# Editing a nanobody against a DUF3108 domain-containing protein

The target was a DUF3108 domain-containing protein from unclassified Psychrosphaera.

Target sequence, possibly a single domain: MQANTYDPLLVFEILRLNLSSKNFDTSYQVYDDAKIKDYLFVNEGTEVISTNVSEPECVKVTRVRKNSTRKTTFWFSEKYNFVPVKVLQKKDGDEVATMIIDSIELK

Starting nanobody, numbered sequentially along the chain: EVQLVESGGGLVQAGGSLRLSCVASGITFSLFFMAWYRQPPGNERDWVATIFGGLTAYADSVKGRFTVSRDNAKNTLYLQMNSLEPEDTATYYCWDVLREIWGQGTLVTVSS

In silico complex, binder last:
């Protein structure tokens, strides 16, 4: 790996760790599919997510692409050490996938 | 290019078991943040299970019956499905959350 270039799976962990240190970088260089790509993230602030057992305050972070309508939004819960508790993927404004990591395990 | 290929589906009697595989091809990476979804006939795609680092999570309808796991040396995600019910009939998909790619699915049919 070149300096300051991340594996795609590691970039998510680095983003999570930066959020826990109250840091936020908007762009990461990632070696993905044999190419170096820029992954762009937008911090959309905080939002309370309702679950069966709690209403954790989360940092809402969206991955955006310059030449695509695909967006993936992650809700990182400080209560749960910035584990993403919700993920929403959209394309052309339509939901493609939604995941809420089990509300029972949000302890 | 990275592709996900599911396999292991088929016809099984209620109460039976199946193990689904999702093989990632192309670039060899750790399967850090992966999920299983299913689409019952005529319905929308529903979340089944997630693996995130060392953590796992399950939809209430499968908790205790299904187990998600991975083998990073083989770039393979697994879904062990036990005590199958007719309501588990669906096409099962794997999803690489960070790479935002889906497999093409494997059909599971549970007969009563």

All structures and binding outcomes here were computed, and none was measured.

## R99Y + E100D

In the binder's CDR3, R99 only grazed target P8, L9 and D32, while E100 formed salt bridges with target R63 and R65 and a hydrogen bond with T72. In a word, the prediction for this mutant was "better", and both edits were kept.

Y99 packed against target P8 and D32. The shorter D100 paired with target R65 and R70 and hydrogen-bonded to Q89. Either the ring's packing or the repositioned charge could have helped.

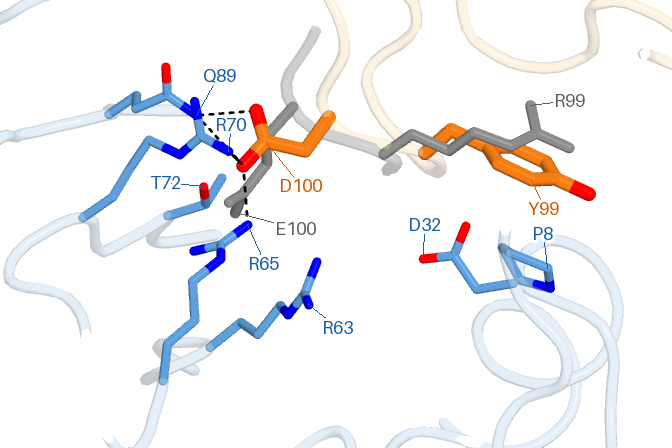
R99Y + E100D near target P8, D32, R63, R65, R70 and Q89, with old side chains gray, new ones orange and target residues blue. The close-ups each come from a single predicted structure, whose polar contacts are dashed; a bond that most other predictions lack is treated as absent in the text.

## F29S + F52M

Binder F29, in CDR1, had no consistent contact by now, whereas F52, in CDR2, lay against target F12, R16, V83 and P84. The predicted consequence for complex formation was a large loss, and the pair was dropped.

No reliable pose emerged. Flexible methionine may have filled this largely hydrophobic patch poorly, though the edits were not separated.

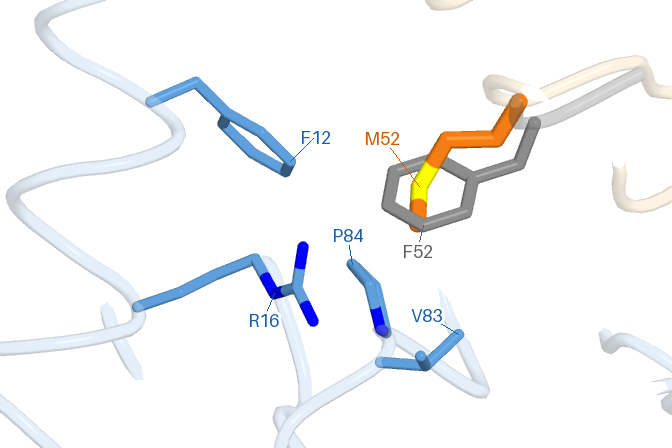
F52M beside target F12, R16, V83 and P84.

## S30P + F52M

Binder S30, in CDR1, brushed target L9, and its edit accompanied the same replacement of F52. Here predicted binding fell sharply below the best design so far, which stood.

Again the complex could not be modelled confidently. Suspicion fell on the shared edit, F52M.

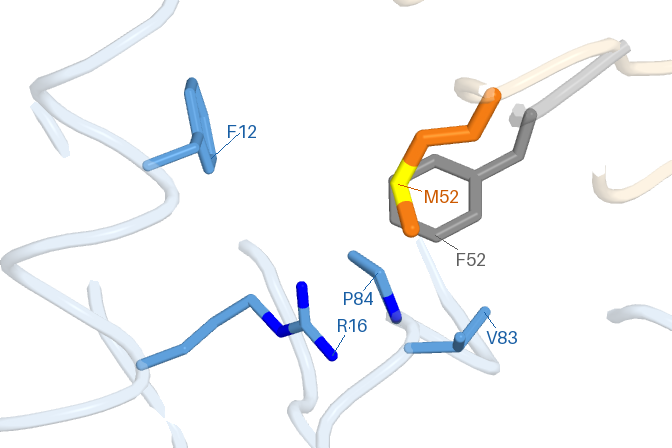
F52M among target F12, R16, V83 and P84.

## S30L + D100K

Binder S30 had little contact, but D100 bridged target R65 and R70. With these edits, the model suggested, the binder might well bind far less avidly, so neither was kept.

There was no trustworthy pose. Lysine would put a positive charge beside two arginines, making repulsion a likely cause.

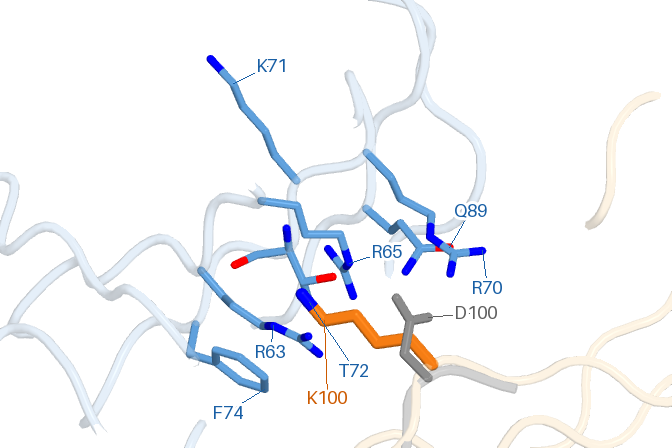
D100K near target R63, R65 and R70, with the mutant laid onto the earlier design's pose.

## F29S + S30P

These CDR1 edits replaced binder F29, which lacked a stable contact, and S30, at the edge of target L9. Predicted affinity increased, and this mutant became the best design so far.

S29 packed against target L9, while P30 still only skimmed it. Proline may have steadied the loop. Since the two edits worked together, F52M looked still more responsible for the earlier losses.

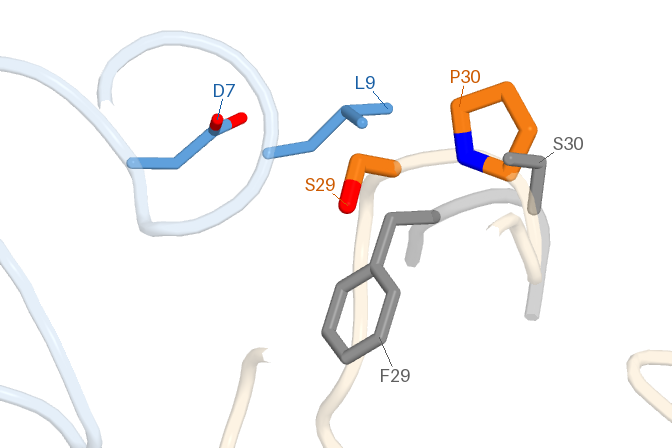
F29S + S30P beside target D7 and L9.

## W95L + L98A

In CDR3, binder W95 covered target V87, Q89 and M99, and L98 rested on target L9 and F12. The computed verdict was "much worse", and the mutant was discarded.

No dependable pose was found. Shrinking both side chains probably removed too much buried hydrophobic surface.

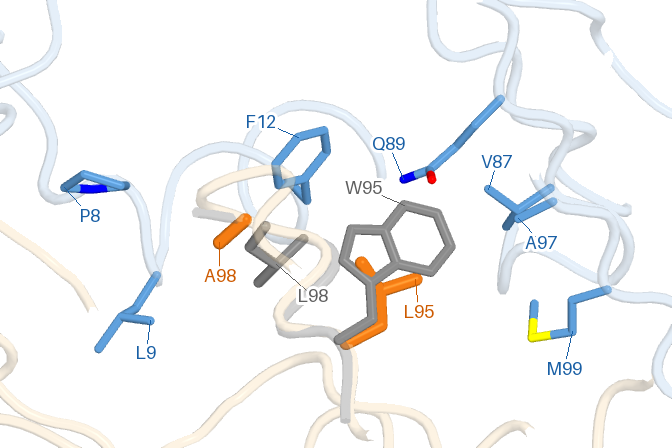
W95L + L98A near target L9, F12, V87, Q89 and M99.

## F32R + T50V

Binder F32, in CDR1, leaned on target L9, and T50, in CDR2, on target M99. The predicted effect on the complex was a heavy loss, so the best design so far stayed.

The pose was uncertain. Charged arginine may have suited the leucine surface poorly, although T50V could also have contributed.

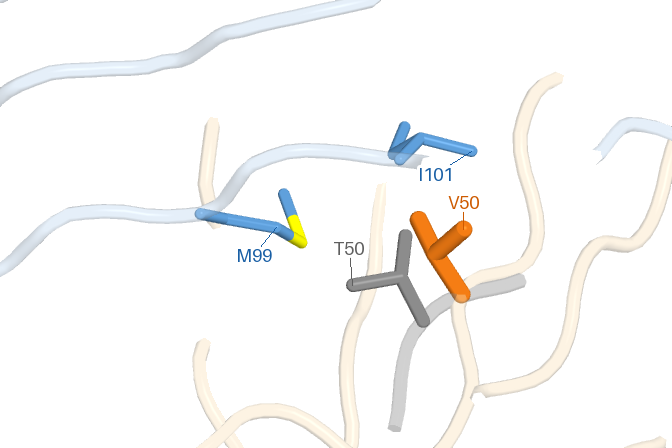
T50V beside target M99 and I101.

## S29H + T56N

Binder S29 sat against target L9, while T56, in CDR2, just reached target S103. Here the edits lowered predicted binding greatly and were set aside.

H29 left target L9 and only grazed P8, N56 held no contact, and binder A35 lost target M99. These modest changes did not explain so large a drop.

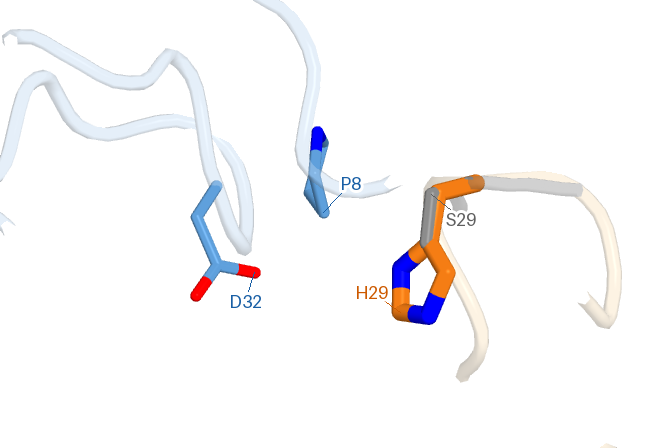
S29H near target P8 and D32, with the old binder laid onto the new pose.

## T50V + Y99W

Binder T50 touched target M99, and Y99 lay against target P8 and D32. This mutant was expected to bind much less avidly and was not adopted.

V50 added target I101, and W99 exchanged target D32 for Y39. However, binder V2 lost its packing and backbone hydrogen bond with target D33. The larger ring may have disturbed that edge of the interface.

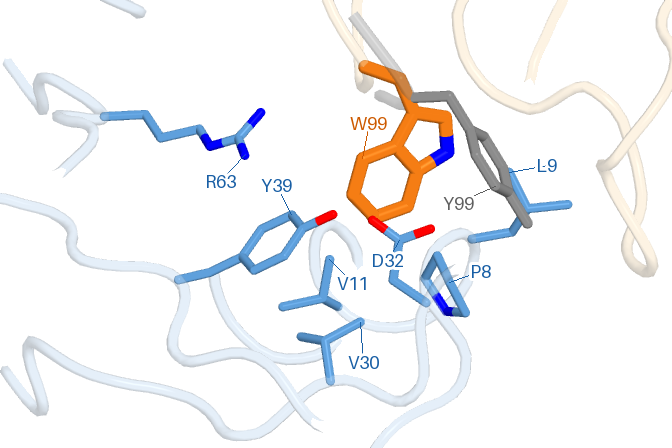
Y99W near target P8, D32 and Y39.

## W95F + Y99W

Binder W95 spanned target V87, Q89 and M99, while Y99 met target P8 and D32. Modelled affinity decreased steeply against the best design so far, which was retained.

No convincing pose remained. Phenylalanine offers less surface than tryptophan, but Y99W had already appeared in a poor mutant, so blame stayed uncertain.

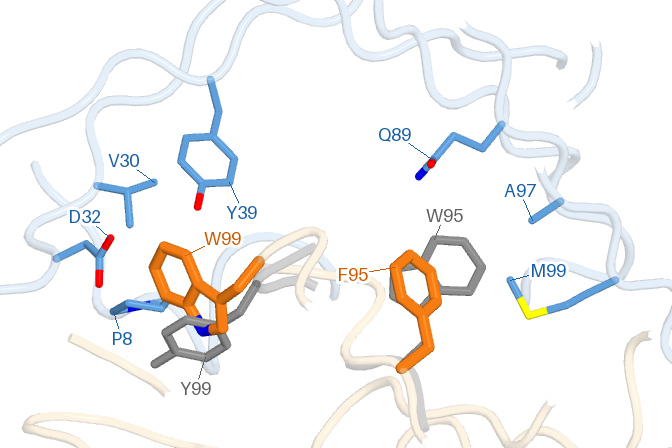
W95F + Y99W near target P8, D32, Y39, Q89, A97 and M99.

## Y58R + D100F

Binder Y58, in CDR2, made no lasting contact, whereas D100 engaged target R65, R70 and Q89. The prediction came down to "far worse", and both edits were rejected.

The binder took a different pose, with F100 on target A97 and L106 and R58 still unengaged. Losing the salt bridges probably removed an anchor.

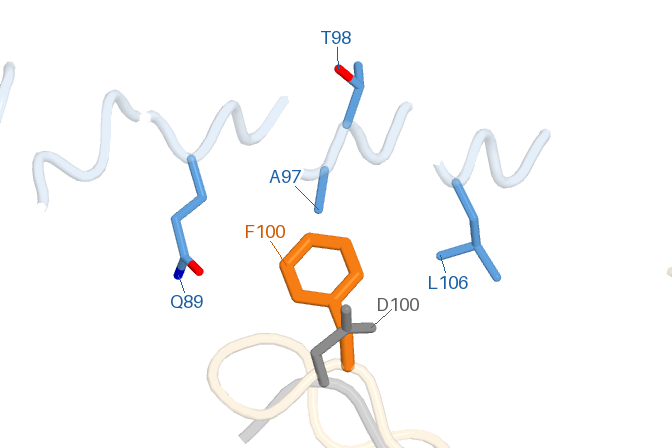
D100F near target Q89, A97 and L106, with the old binder laid onto the new pose.

## F32W + V97S

Binder F32 contacted target L9, and V97, in CDR3, contacted target F74. The computed consequence for binding was little or no difference, so the best design so far was unchanged.

W32 moved to target E13 and S97 to target F12. Binder Y37 gained a hydrogen bond to target Q89, while binder V2 lost target D33. Gains and losses may have cancelled.

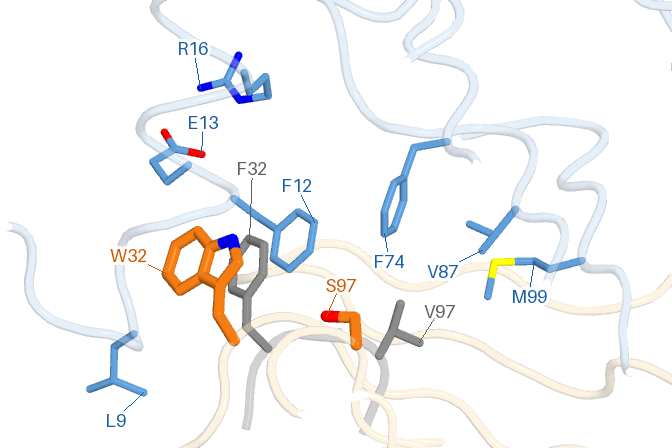
F32W + V97S near target L9, F12, E13 and F74.

## F32Y + F52L

Binder F32 rested on target L9, and F52 on target F12, R16, V83 and P84. Here predicted binding rose greatly, and both edits were carried forward.

Y32 reached target F12 as well as L9, and binder L98 regained target P8. L52 kept only target F12 and P84. Compact, branched leucine may have let the loops settle around F12 in a way methionine did not, but neither edit was tested alone.

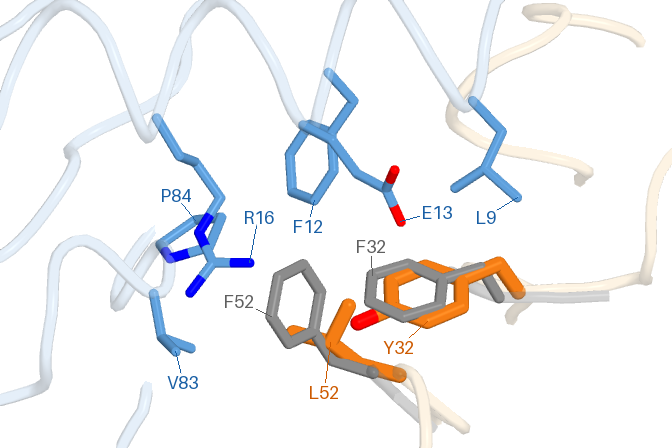
F32Y + F52L around target L9, F12, R16, V83 and P84.

## F33N + W95P

Binder F33, in CDR1, nestled among target F12, F74, P84, V87 and M99, while W95 now covered target T72, Q89, A97 and M99. With these edits the binder was predicted to hold on far more weakly, and they were abandoned.

No credible pose appeared. Removing two central rings probably hollowed out the interface, and proline may also have distorted the binder's backbone.

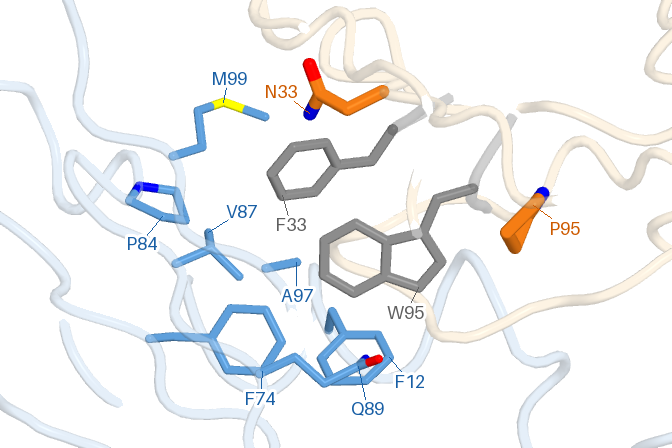
F33N + W95P near target F12, F74, P84, V87, Q89 and M99.

## P30V + T56V

Binder P30 now packed against target L9, while T56 had no regular partner. Predicted affinity decreased relative to the best design so far, which stayed in place.

Both V30 and binder S29 lost target L9, and V56 merely brushed target S103, I104 and E105. This fitted the idea that proline held CDR1 in a useful shape.

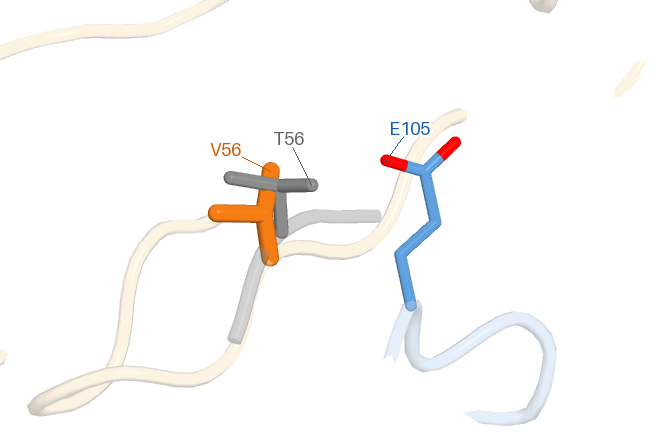
T56V near target E105.

## L52F + D100F

Binder L52 touched target F12 and P84, and D100 was tied to target R65, R70 and Q89. In short, the prediction was "much worse", and the mutant went no further.

The pose shifted. F52 spread over more target surface and F100 lay on target Q89 and A97, but the salt bridges vanished and binder F33 lost target F12. The extra packing apparently could not compensate.

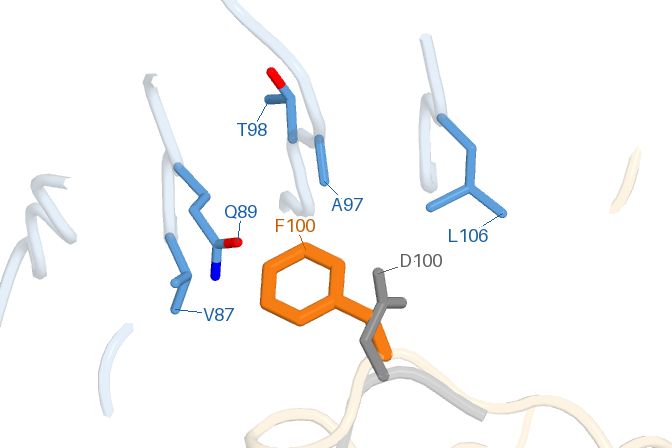
D100F near target Q89 and A97, with the old binder laid onto the new pose.

## W95N + L98V

Binder W95 lay across target T72, Q89, A97 and M99, and L98 against target P8, L9 and F12. The modelled result for complex formation was a large loss, so neither edit was retained.

N95 offered only a hydrogen bond to target Q89. V98 kept target F12 and gained a backbone hydrogen bond to target R63, but lost P8 and L9. The new polar bonds seemingly could not replace broad packing.

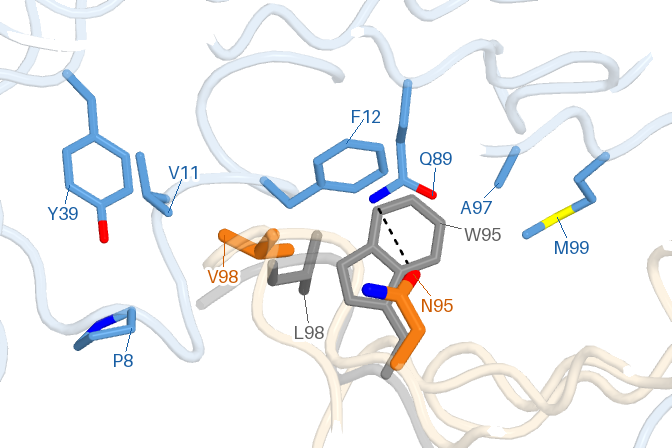
W95N + L98V near target P8, F12, Q89, A97 and M99.

## L52H + Y99I

Binder L52 met target F12 and P84, while Y99 met target P8 and D32. Here the edits cut predicted binding sharply and were dropped.

H52 traded target F12 for V83, I99 kept only target P8, and binder Y32 also lost target F12. Poorer coverage of F12 was a plausible cause, though either edit could have contributed.

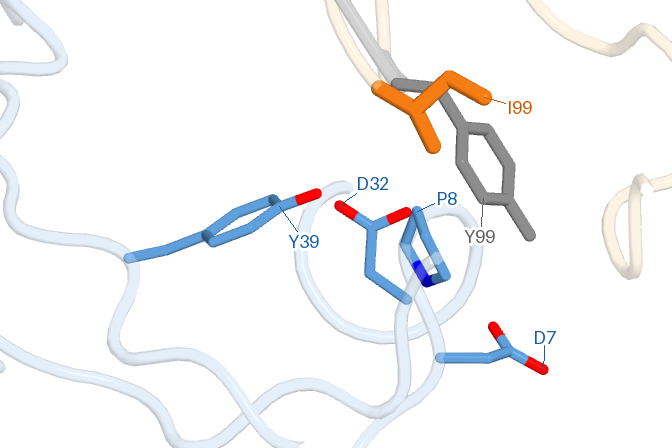
Y99I near target D7, P8, D32 and Y39.

## The final design

The best design overall carried F29S + S30P + F32Y + F52L + R99Y + E100D. It was predicted to bind far better than the start, with a confidently modelled interface.

Final sequence: EVQLVESGGGLVQAGGSLRLSCVASGITSPLYFMAWYRQPPGNERDWVATILGGLTAYADSVKGRFTVSRDNAKNTLYLQMNSLEPEDTATYYCWDVLYDIWGQGTLVTVSS

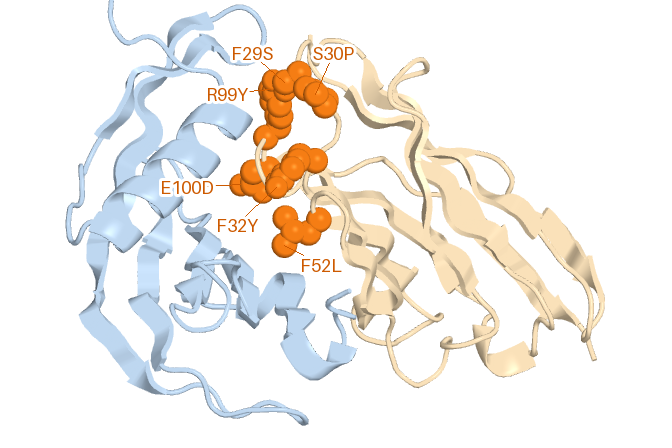
The whole final complex, with the target pale blue, the binder pale orange and side chains that differ from the start as orange spheres.

## What this target wants from a binder

The predictions favored a hydrophobic center, with binder F33 among target F12, F74, P84, V87 and M99, and binder W95 across target T72, Q89, A97 and M99. Around target P8, L9 and F12, they favored leucine at binder 98, tyrosine at 32 paired with leucine at 52, and serine followed by proline at 29 and 30.

At the rim, they favored an acidic side chain at binder 100, with aspartate facing target R65 and R70, and tyrosine at binder 99 against target P8 and D32.

They disfavored mutants that shrank binder F33, W95 or L98, removed or reversed the charge at 100, or placed methionine or histidine at 52, arginine at 32, or tryptophan or isoleucine at 99. Because edits came in pairs, each single-position preference remains an inference.